Student: The target is the flagellar biosynthesis protein FlgN from Geobacter: MTAADLTALLASGEELYNLLLSEAEALLRNFDTNSAEDFEQAVACRERIMTSLDDFNGRLSALSSQGSGHGDAEQLLSSFHRLQEESTKKIVELDSLVIALARERLVTLGEEMSALARGKSALHSYEGGREERHNMSRTA

The starting minibinder is: MSEKEKEKEEKLEKIEEVLEIIEEFVKEMEEIAKKKPGDKDNKAYAYIEVAKSFAKFFKFVMKQLEE

Here is the predicted structure of the unmutated complex.
């Protein structure tokens, strides 16, 4: 393994992590405006990135098994692992926020469907009752 | 146990916790989706696929930390 080969490979890995982070940021930013098709495209894009990361890991493993252990390689790997760790932390945080949003939105949808099923006038008289705003907080 | 090993275990534990939440969410939503077959434009189905995609990444991260 040459230092040039490792540098090129690691650059491709860094790009993959930057793309994944950008995808995670976009998904959170666009969560409420995305259509189902937009979500499908985001998932497909993310799957392609993950497939490339698997290939990258395989290539990195193969390159390392060729006996590279000199200091230049160690410094390059240290820098990559720092970026990998930082990006991973941010992606995990963003993904966790998206899951929390998805769960919250589905609870709301489930409540609306249940109200309709019970035969209530359940369109949530929200627009009609807005003028009363702070008339009371209701306790159970 | 060194400080680095404690930090690694703490990171792994937190990621495992979120992964469990994601997987539980997927199971719950798949049950809901079974009750509405054929509605592929339903955002609930889309959220399920998003969560599955996230679970794959979290498992990938856990493998890296265990190594």
């Amino acid at each position: 393994m040459t230092a040039a080969d490792l540098t090129a490979l690691l650059a491709s890995g860094e790009e993959l992590y930057n793309l994944l982070l950008s995808e995670a940021e976009a998904l959170l930013r666009n969560f409420d405006t995305n259509s189902a098709e937009d979500f499908e495209q985001a998932v497909a894009c993310r799957e392609r990135i993950m497939t490339s990361l698997d290939d990258f890991n395989g290539r990195l493993s193969a390159l390392s098994s060729q006996g590279s252990g000199h200091g230049d390689a160690e410094q390059l790997l240290s820098s990559f692992h720092r970026l990998q760790e930082e990006s991973t932390k941010k992606i995990v945080e963003l993904d966790s926020l998206v899951i929390a949003l998805a769960r919250e939105r589905l609870v709301t949808l489930g409540e609306e469907m249940s109200a309709l099923a019970r035969g209530k006038s359940a369109l949530h008289s929200y627009e009609g009752g807005r003028e009363e705003r702070h008339n009371m907080s209701r306790t159970a | 146990m060194s400080e680095k090993e404690k930090e690694k275990e703490e990171k792994l534990e937190k990621i495992e916790e979120v992964l469990e939440i994601i997987e539980e969410f997927v199971k719950e939503m798949e049950e809901i989706a079974k009750k509405k077959p054929g509605d592929k434009d339903n955002k609930a189905y889309a959220y399920i696929e998003v969560a599955k995609s996230f679970a794959k990444f979290f498992k990938f991260v856990m493998k890296q930390l265990e190594e």

Tutor: All structures and binding changes here come from prediction, not measurement.

Student: Would replacing the binder's glutamine 64 with leucine improve our starting design?

Tutor: No, it's predicted to be a lateral change. Gln64 only grazes target Tyr17, Asn57 and Gln84. Leucine settles against Gln84, and binder Ser53 meets target Val43, but these contacts apparently add little. Gln64 stays.

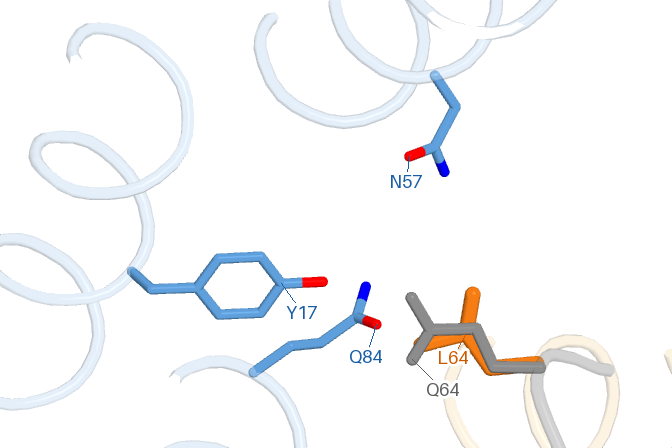
Glutamine 64 to leucine, with the old side chain gray, the new one orange, and target Tyr17, Asn57 and Gln84 blue. Here and below, any dashes link polar atoms that lie close in one sampled model; the discussion ignores those that don't recur across predictions.

Student: How would you characterise phenylalanine 54 to aspartate together with phenylalanine 57 to tyrosine?

Tutor: Predicted binding is severely impaired. Binder Phe54 rests against target Leu27, Arg46, Asp95, Val98 and Ile99. Aspartate forms a salt bridge with Arg46, but loses Leu27 and Val98 and brings a like charge near Asp95. Binder Tyr57 keeps target Leu20, Met50 and Ile91 and hydrogen-bonds to Thr88. Burying polar groups here is probably costly, though neither replacement can be blamed alone.

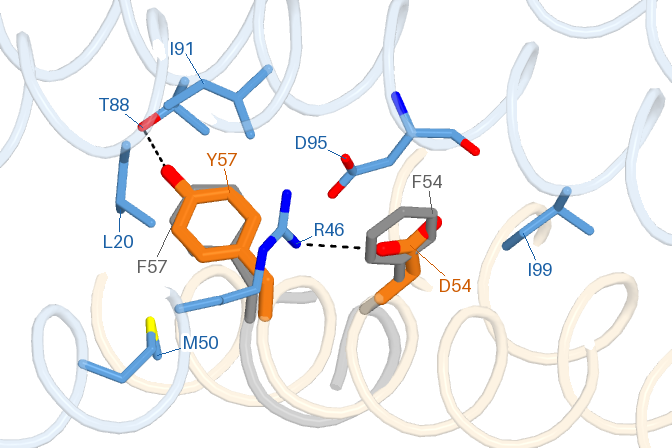
Phenylalanine 54 to aspartate and phenylalanine 57 to tyrosine, with target Arg46, Met50, Thr88 and Asp95.

Student: Is valine 61 to glutamine neutral?

Tutor: No, it's computed to be detrimental. Both side chains lie against target Thr88, and glutamine adds a hydrogen bond to it, while binder Ile22 loses target Ile99. The bond may not repay the cost of stripping water from the amide.

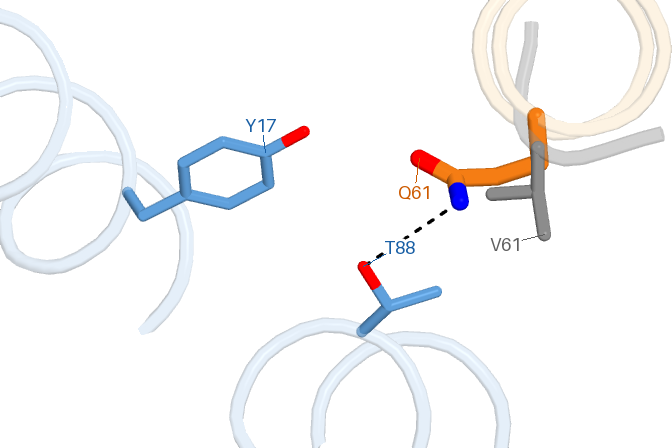
Valine 61 to glutamine, with target Tyr17 and Thr88.

Student: Gain, loss or no change from lysine 43 to leucine?

Tutor: No change is predicted. This second-helix position trades a hydrogen bond to the backbone of target Asn34 for nonpolar contact with target Ala36 and Phe39, seemingly an even exchange.

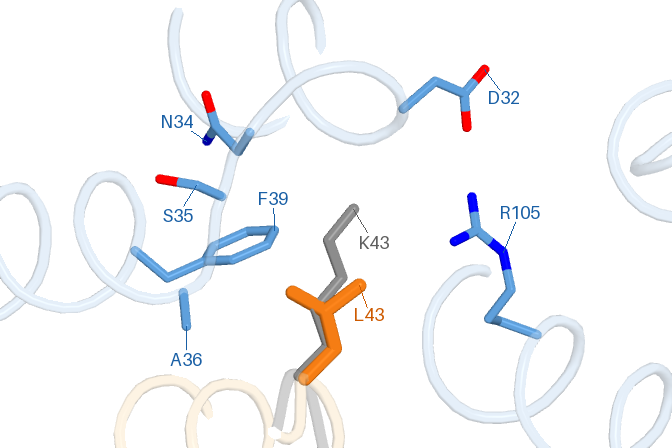
Lysine 43 to leucine, with target Asn34, Ala36 and Phe39.

Student: What's the likely effect of valine 61 to proline?

Tutor: A large loss in predicted binding. Proline still touches target Thr88, so contacts don't explain it. It lacks the backbone hydrogen that helices rely on, and probably destabilises the binder's second helix.

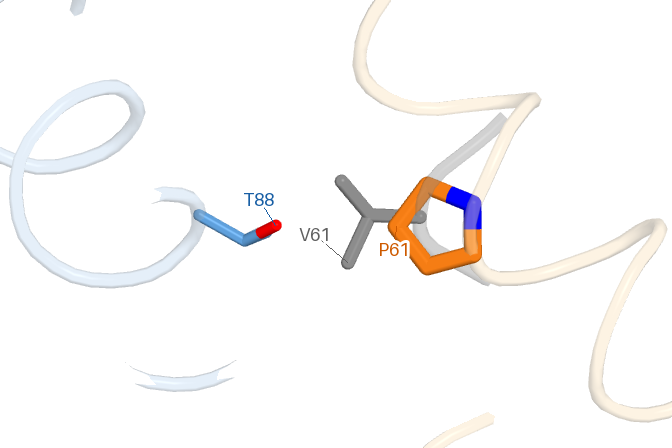
Valine 61 to proline, beside target Thr88.

Student: How would valine 61 to alanine change engagement with the target?

Tutor: It leaves modelled engagement about the same. Alanine hardly reaches target Thr88, so valine's contact seems dispensable. Glutamine and proline therefore probably suffer for what they introduce.

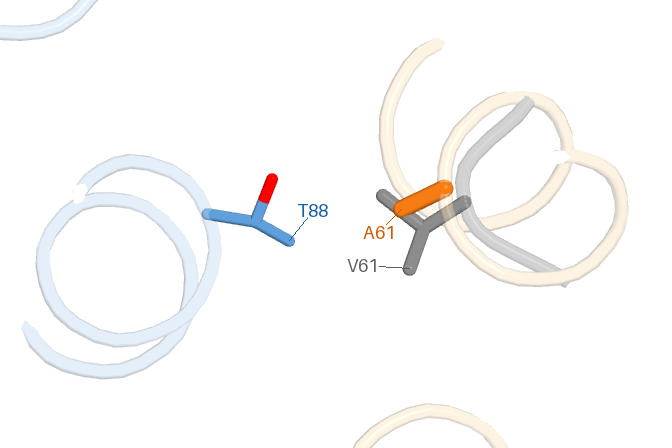
Valine 61 to alanine, beside target Thr88.

Student: Would swapping the current lead for the valine 18 to glutamate candidate improve our hit?

Tutor: Yes, a predicted improvement. On the binder's first helix, Val18 only brushes target Ser96. The longer glutamate hydrogen-bonds to that serine's hydroxyl, plausibly outweighing the lost contact between binder Ile22 and target Ile99. This candidate replaces the starting design as the current lead.

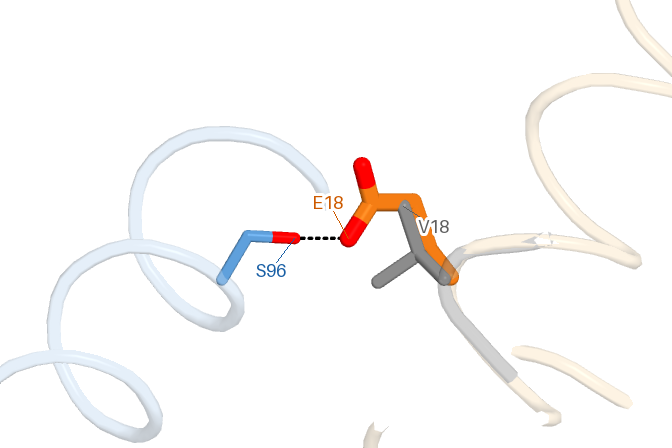
Valine 18 to glutamate, beside target Ser96.

Student: Characterise the outcome of lysine 56 to asparagine.

Tutor: Predicted binding is essentially unchanged. The salt bridge to target Glu47 disappears, leaving a glancing contact with target Met50. Water competes for charged groups, which may make this bridge worth little. Lys56 stays.

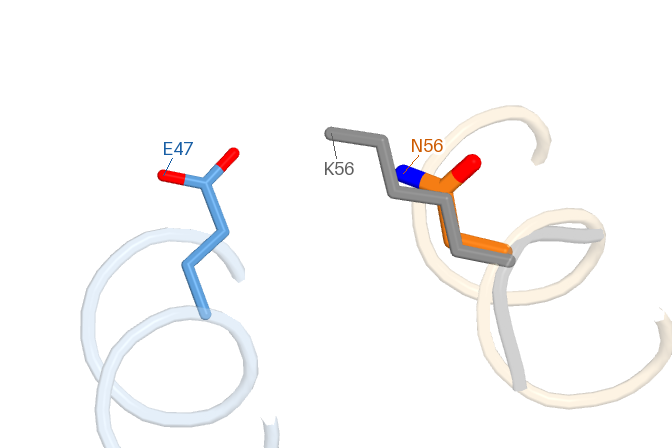
Lysine 56 to asparagine, beside target Glu47.

Student: Is phenylalanine 54 to valine neutral?

Tutor: Yes, neutral in the prediction. Valine keeps target Asp95 and Ile99 but gives up Leu27, Arg46 and Val98. Elsewhere, binder Ile22 and Tyr47 pick up target Ile99 and Arg105 respectively, perhaps compensating. A smaller nonpolar residue seems sufficient, though the current lead keeps Phe54.

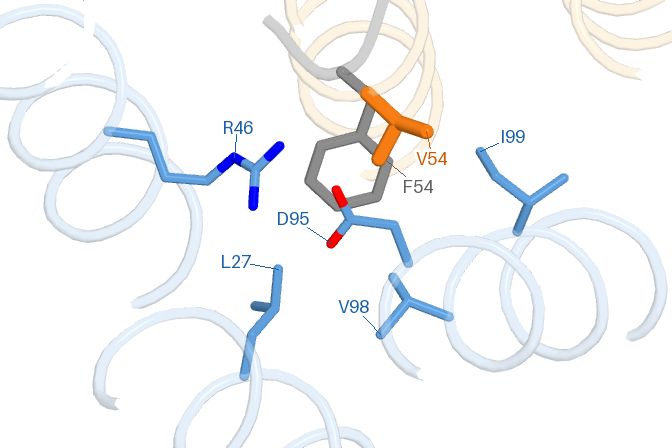
Phenylalanine 54 to valine, with target Leu27, Arg46, Asp95, Val98 and Ile99.

Student: Gain, loss or no change from glutamate 28 to glutamine plus phenylalanine 58 to leucine?

Tutor: No change is expected. At binder position 28, a salt bridge to target Arg103 becomes a hydrogen bond. Binder Leu58 holds target Val92 but loses Asp95, while binder Phe57 also reaches Val92. Neither replacement is kept.

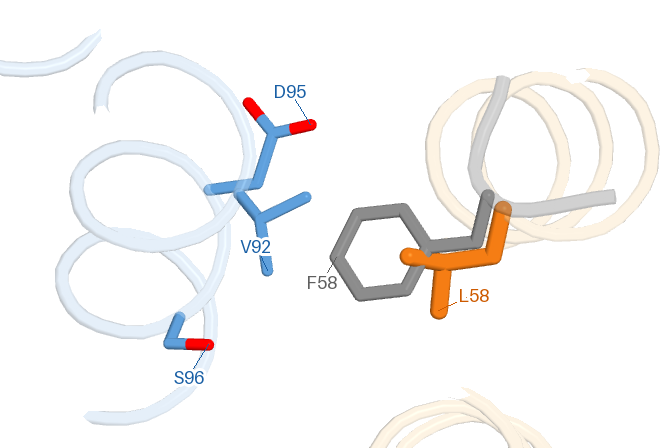
Phenylalanine 58 to leucine in the paired candidate, with target Val92, Asp95 and Ser96.

Student: What's the likely effect of phenylalanine 58 to leucine alone?

Tutor: Likely no real change in computed binding. The same contacts shift around target Val92, so the ring appears optional. Comparison with the previous candidate suggests that binder Glu28's charge matters little too. The current lead stands.

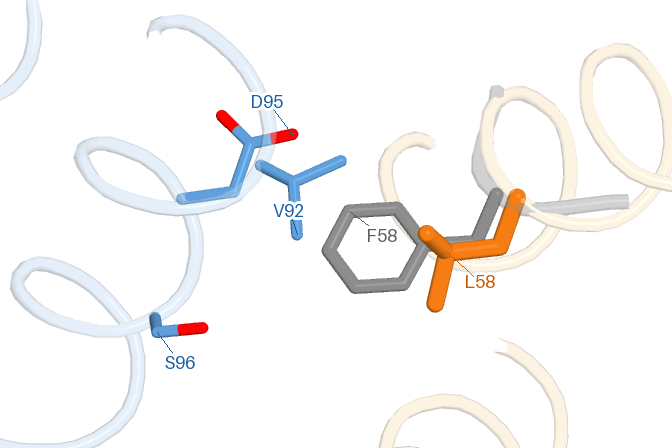
Phenylalanine 58 to leucine alone, with target Val92, Asp95 and Ser96.

Student: How would methionine 29 to proline with phenylalanine 60 to tyrosine change engagement?

Tutor: The pair weakens predicted engagement. Binder Tyr60 retains target Met50, Leu53 and Asn57 and adds hydrogen bonds to Tyr17 and Asn57. Proline, like methionine, touches target Leu106. Although some contacts appear elsewhere, binder Phe25, Glu28 and Gln64 lose their interactions with target Ile99, Arg103 and Tyr17 respectively. Proline may distort the first helix, but its effect isn't isolated.

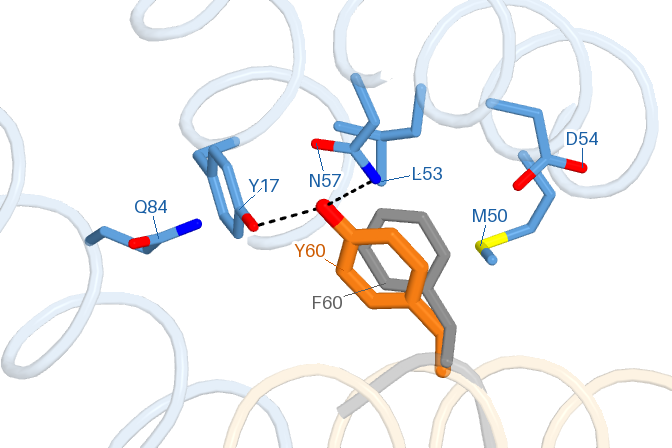
Phenylalanine 60 to tyrosine, with target Tyr17, Met50, Leu53 and Asn57.

Student: Would glutamate 24 to glutamine plus tyrosine 47 to asparagine improve on the current lead?

Tutor: No, a predicted setback. Binder position 24 has no lasting target contact either way. Binder Tyr47 nestles among target Phe31, Phe39, Ala102 and Leu106, whereas the candidate docks differently, with asparagine meeting target Leu109, Glu112 and Met113. Losing an aromatic anchor is the likelier cause, though the replacements come together.

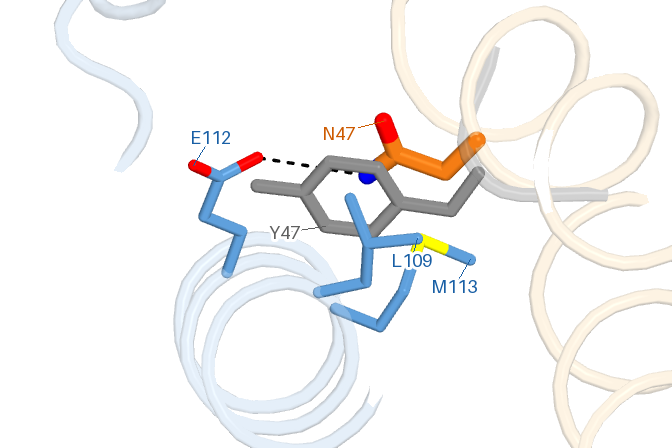
Tyrosine 47 to asparagine, with the old binder overlaid on the new pose near target Leu109, Glu112 and Met113.

Student: How would you characterise glutamate 18 to threonine?

Tutor: Modelled binding is impaired. The hydrogen bond to target Ser96 fades to a faint touch, and binder Phe25 and Phe60 each lose a partner. Threonine is polar but about valine's size, suggesting that reach matters here.

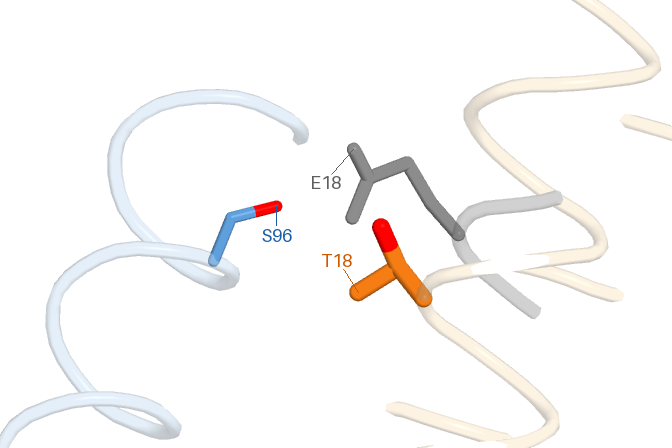
Glutamate 18 to threonine, beside target Ser96.

Student: Is methionine 29 to valine with glutamate 49 to alanine neutral?

Tutor: No, it's predicted to be beneficial, and both join Glu18 in the current lead. The contacts don't show why: binder position 29 still rests on target Leu106, and position 49 still skims target Val43. Valine has less flexibility to lose than methionine, and alanine favors helices, so either might contribute.

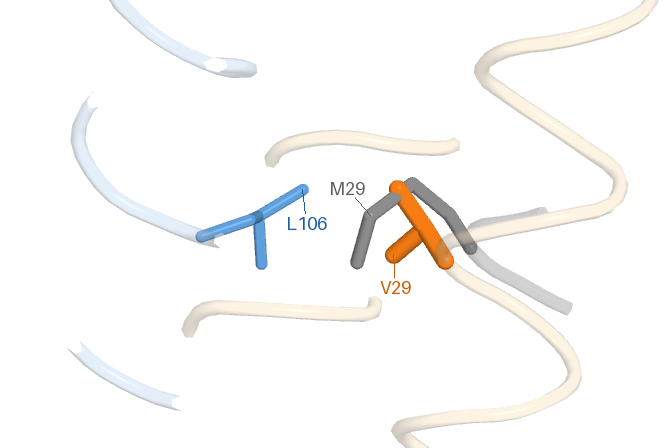
Methionine 29 to valine, beside target Leu106.

Student: Gain, loss or no change from phenylalanine 25 to leucine?

Tutor: A predicted loss. Both side chains reach from the first helix to target Ile99, Ala102, Arg103 and Leu106, so the partners alone don't explain it. The broad ring may cover that patch more fully.

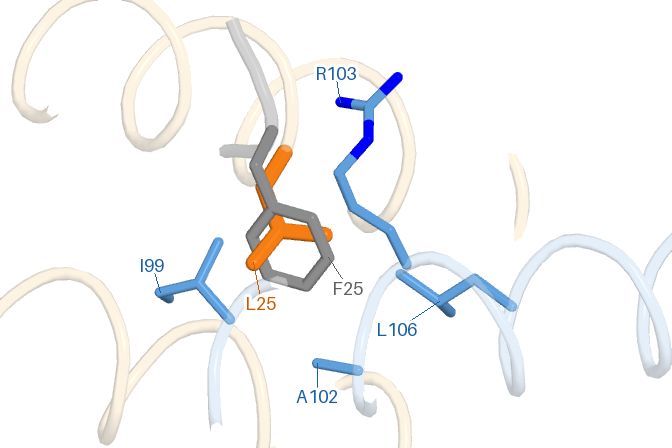
Phenylalanine 25 to leucine, with target Ile99, Ala102, Arg103 and Leu106.

Student: What's the likely effect of phenylalanine 25 to histidine?

Tutor: A large loss is expected. Of those target partners, histidine keeps only Arg103, which also loses its salt bridge with binder Glu28. A smaller, polar ring seems poorly suited to this mostly nonpolar patch.

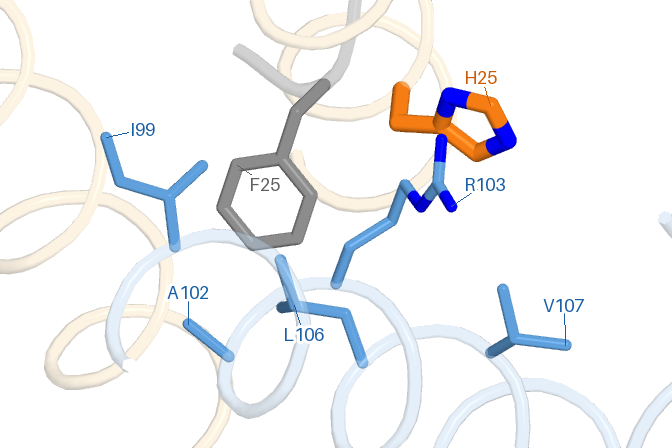
Phenylalanine 25 to histidine, with target Ile99, Ala102, Arg103 and Leu106.

Student: Which design is best overall?

Tutor: The one carrying valine 18 to glutamate, methionine 29 to valine and glutamate 49 to alanine: MSEKEKEKEEKLEKIEEELEIIEEFVKEVEEIAKKKPGDKDNKAYAYIAVAKSFAKFFKFVMKQLEE

It is predicted to bind far better than the starting design, with a confidently modelled interface.

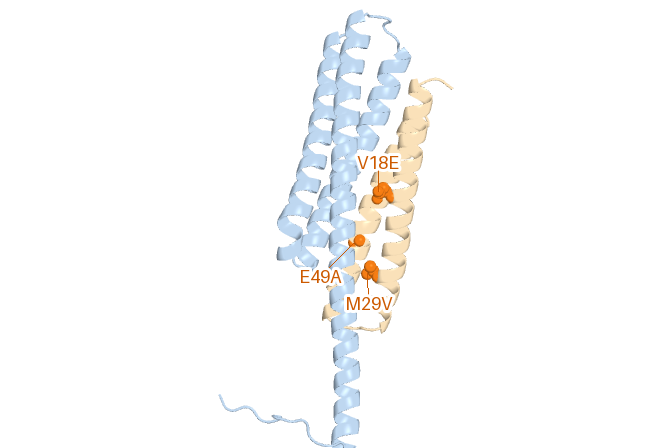
The final complex, with the target pale blue, the binder pale orange and the replaced side chains as orange spheres.

Student: What does this target want from a binder?

Tutor: The predictions favor a largely nonpolar face across two helices. On the binder's first helix, they prefer phenylalanine at 25, against target Ile99, Ala102 and Leu106, and glutamate at 18, long enough to reach target Ser96. Binder Val29 and Ala49 are favored as a pair.

On the second helix, Tyr47 appears to anchor the binder against target Phe31 and Phe39, while binder Phe57 and Phe60 cover the surface around target Met50. Smaller nonpolar residues are individually tolerated at binder positions 54, 58 and 61, and the salt bridges from 28 and 56 seem optional.

The predictions disfavor leucine and especially histidine at binder position 25, threonine at 18, glutamine at 61 and proline within the helices. Paired replacements also argue, less directly, against small polar residues at 47 and 54. An added hydrogen bond or salt bridge is no guarantee of better predicted binding.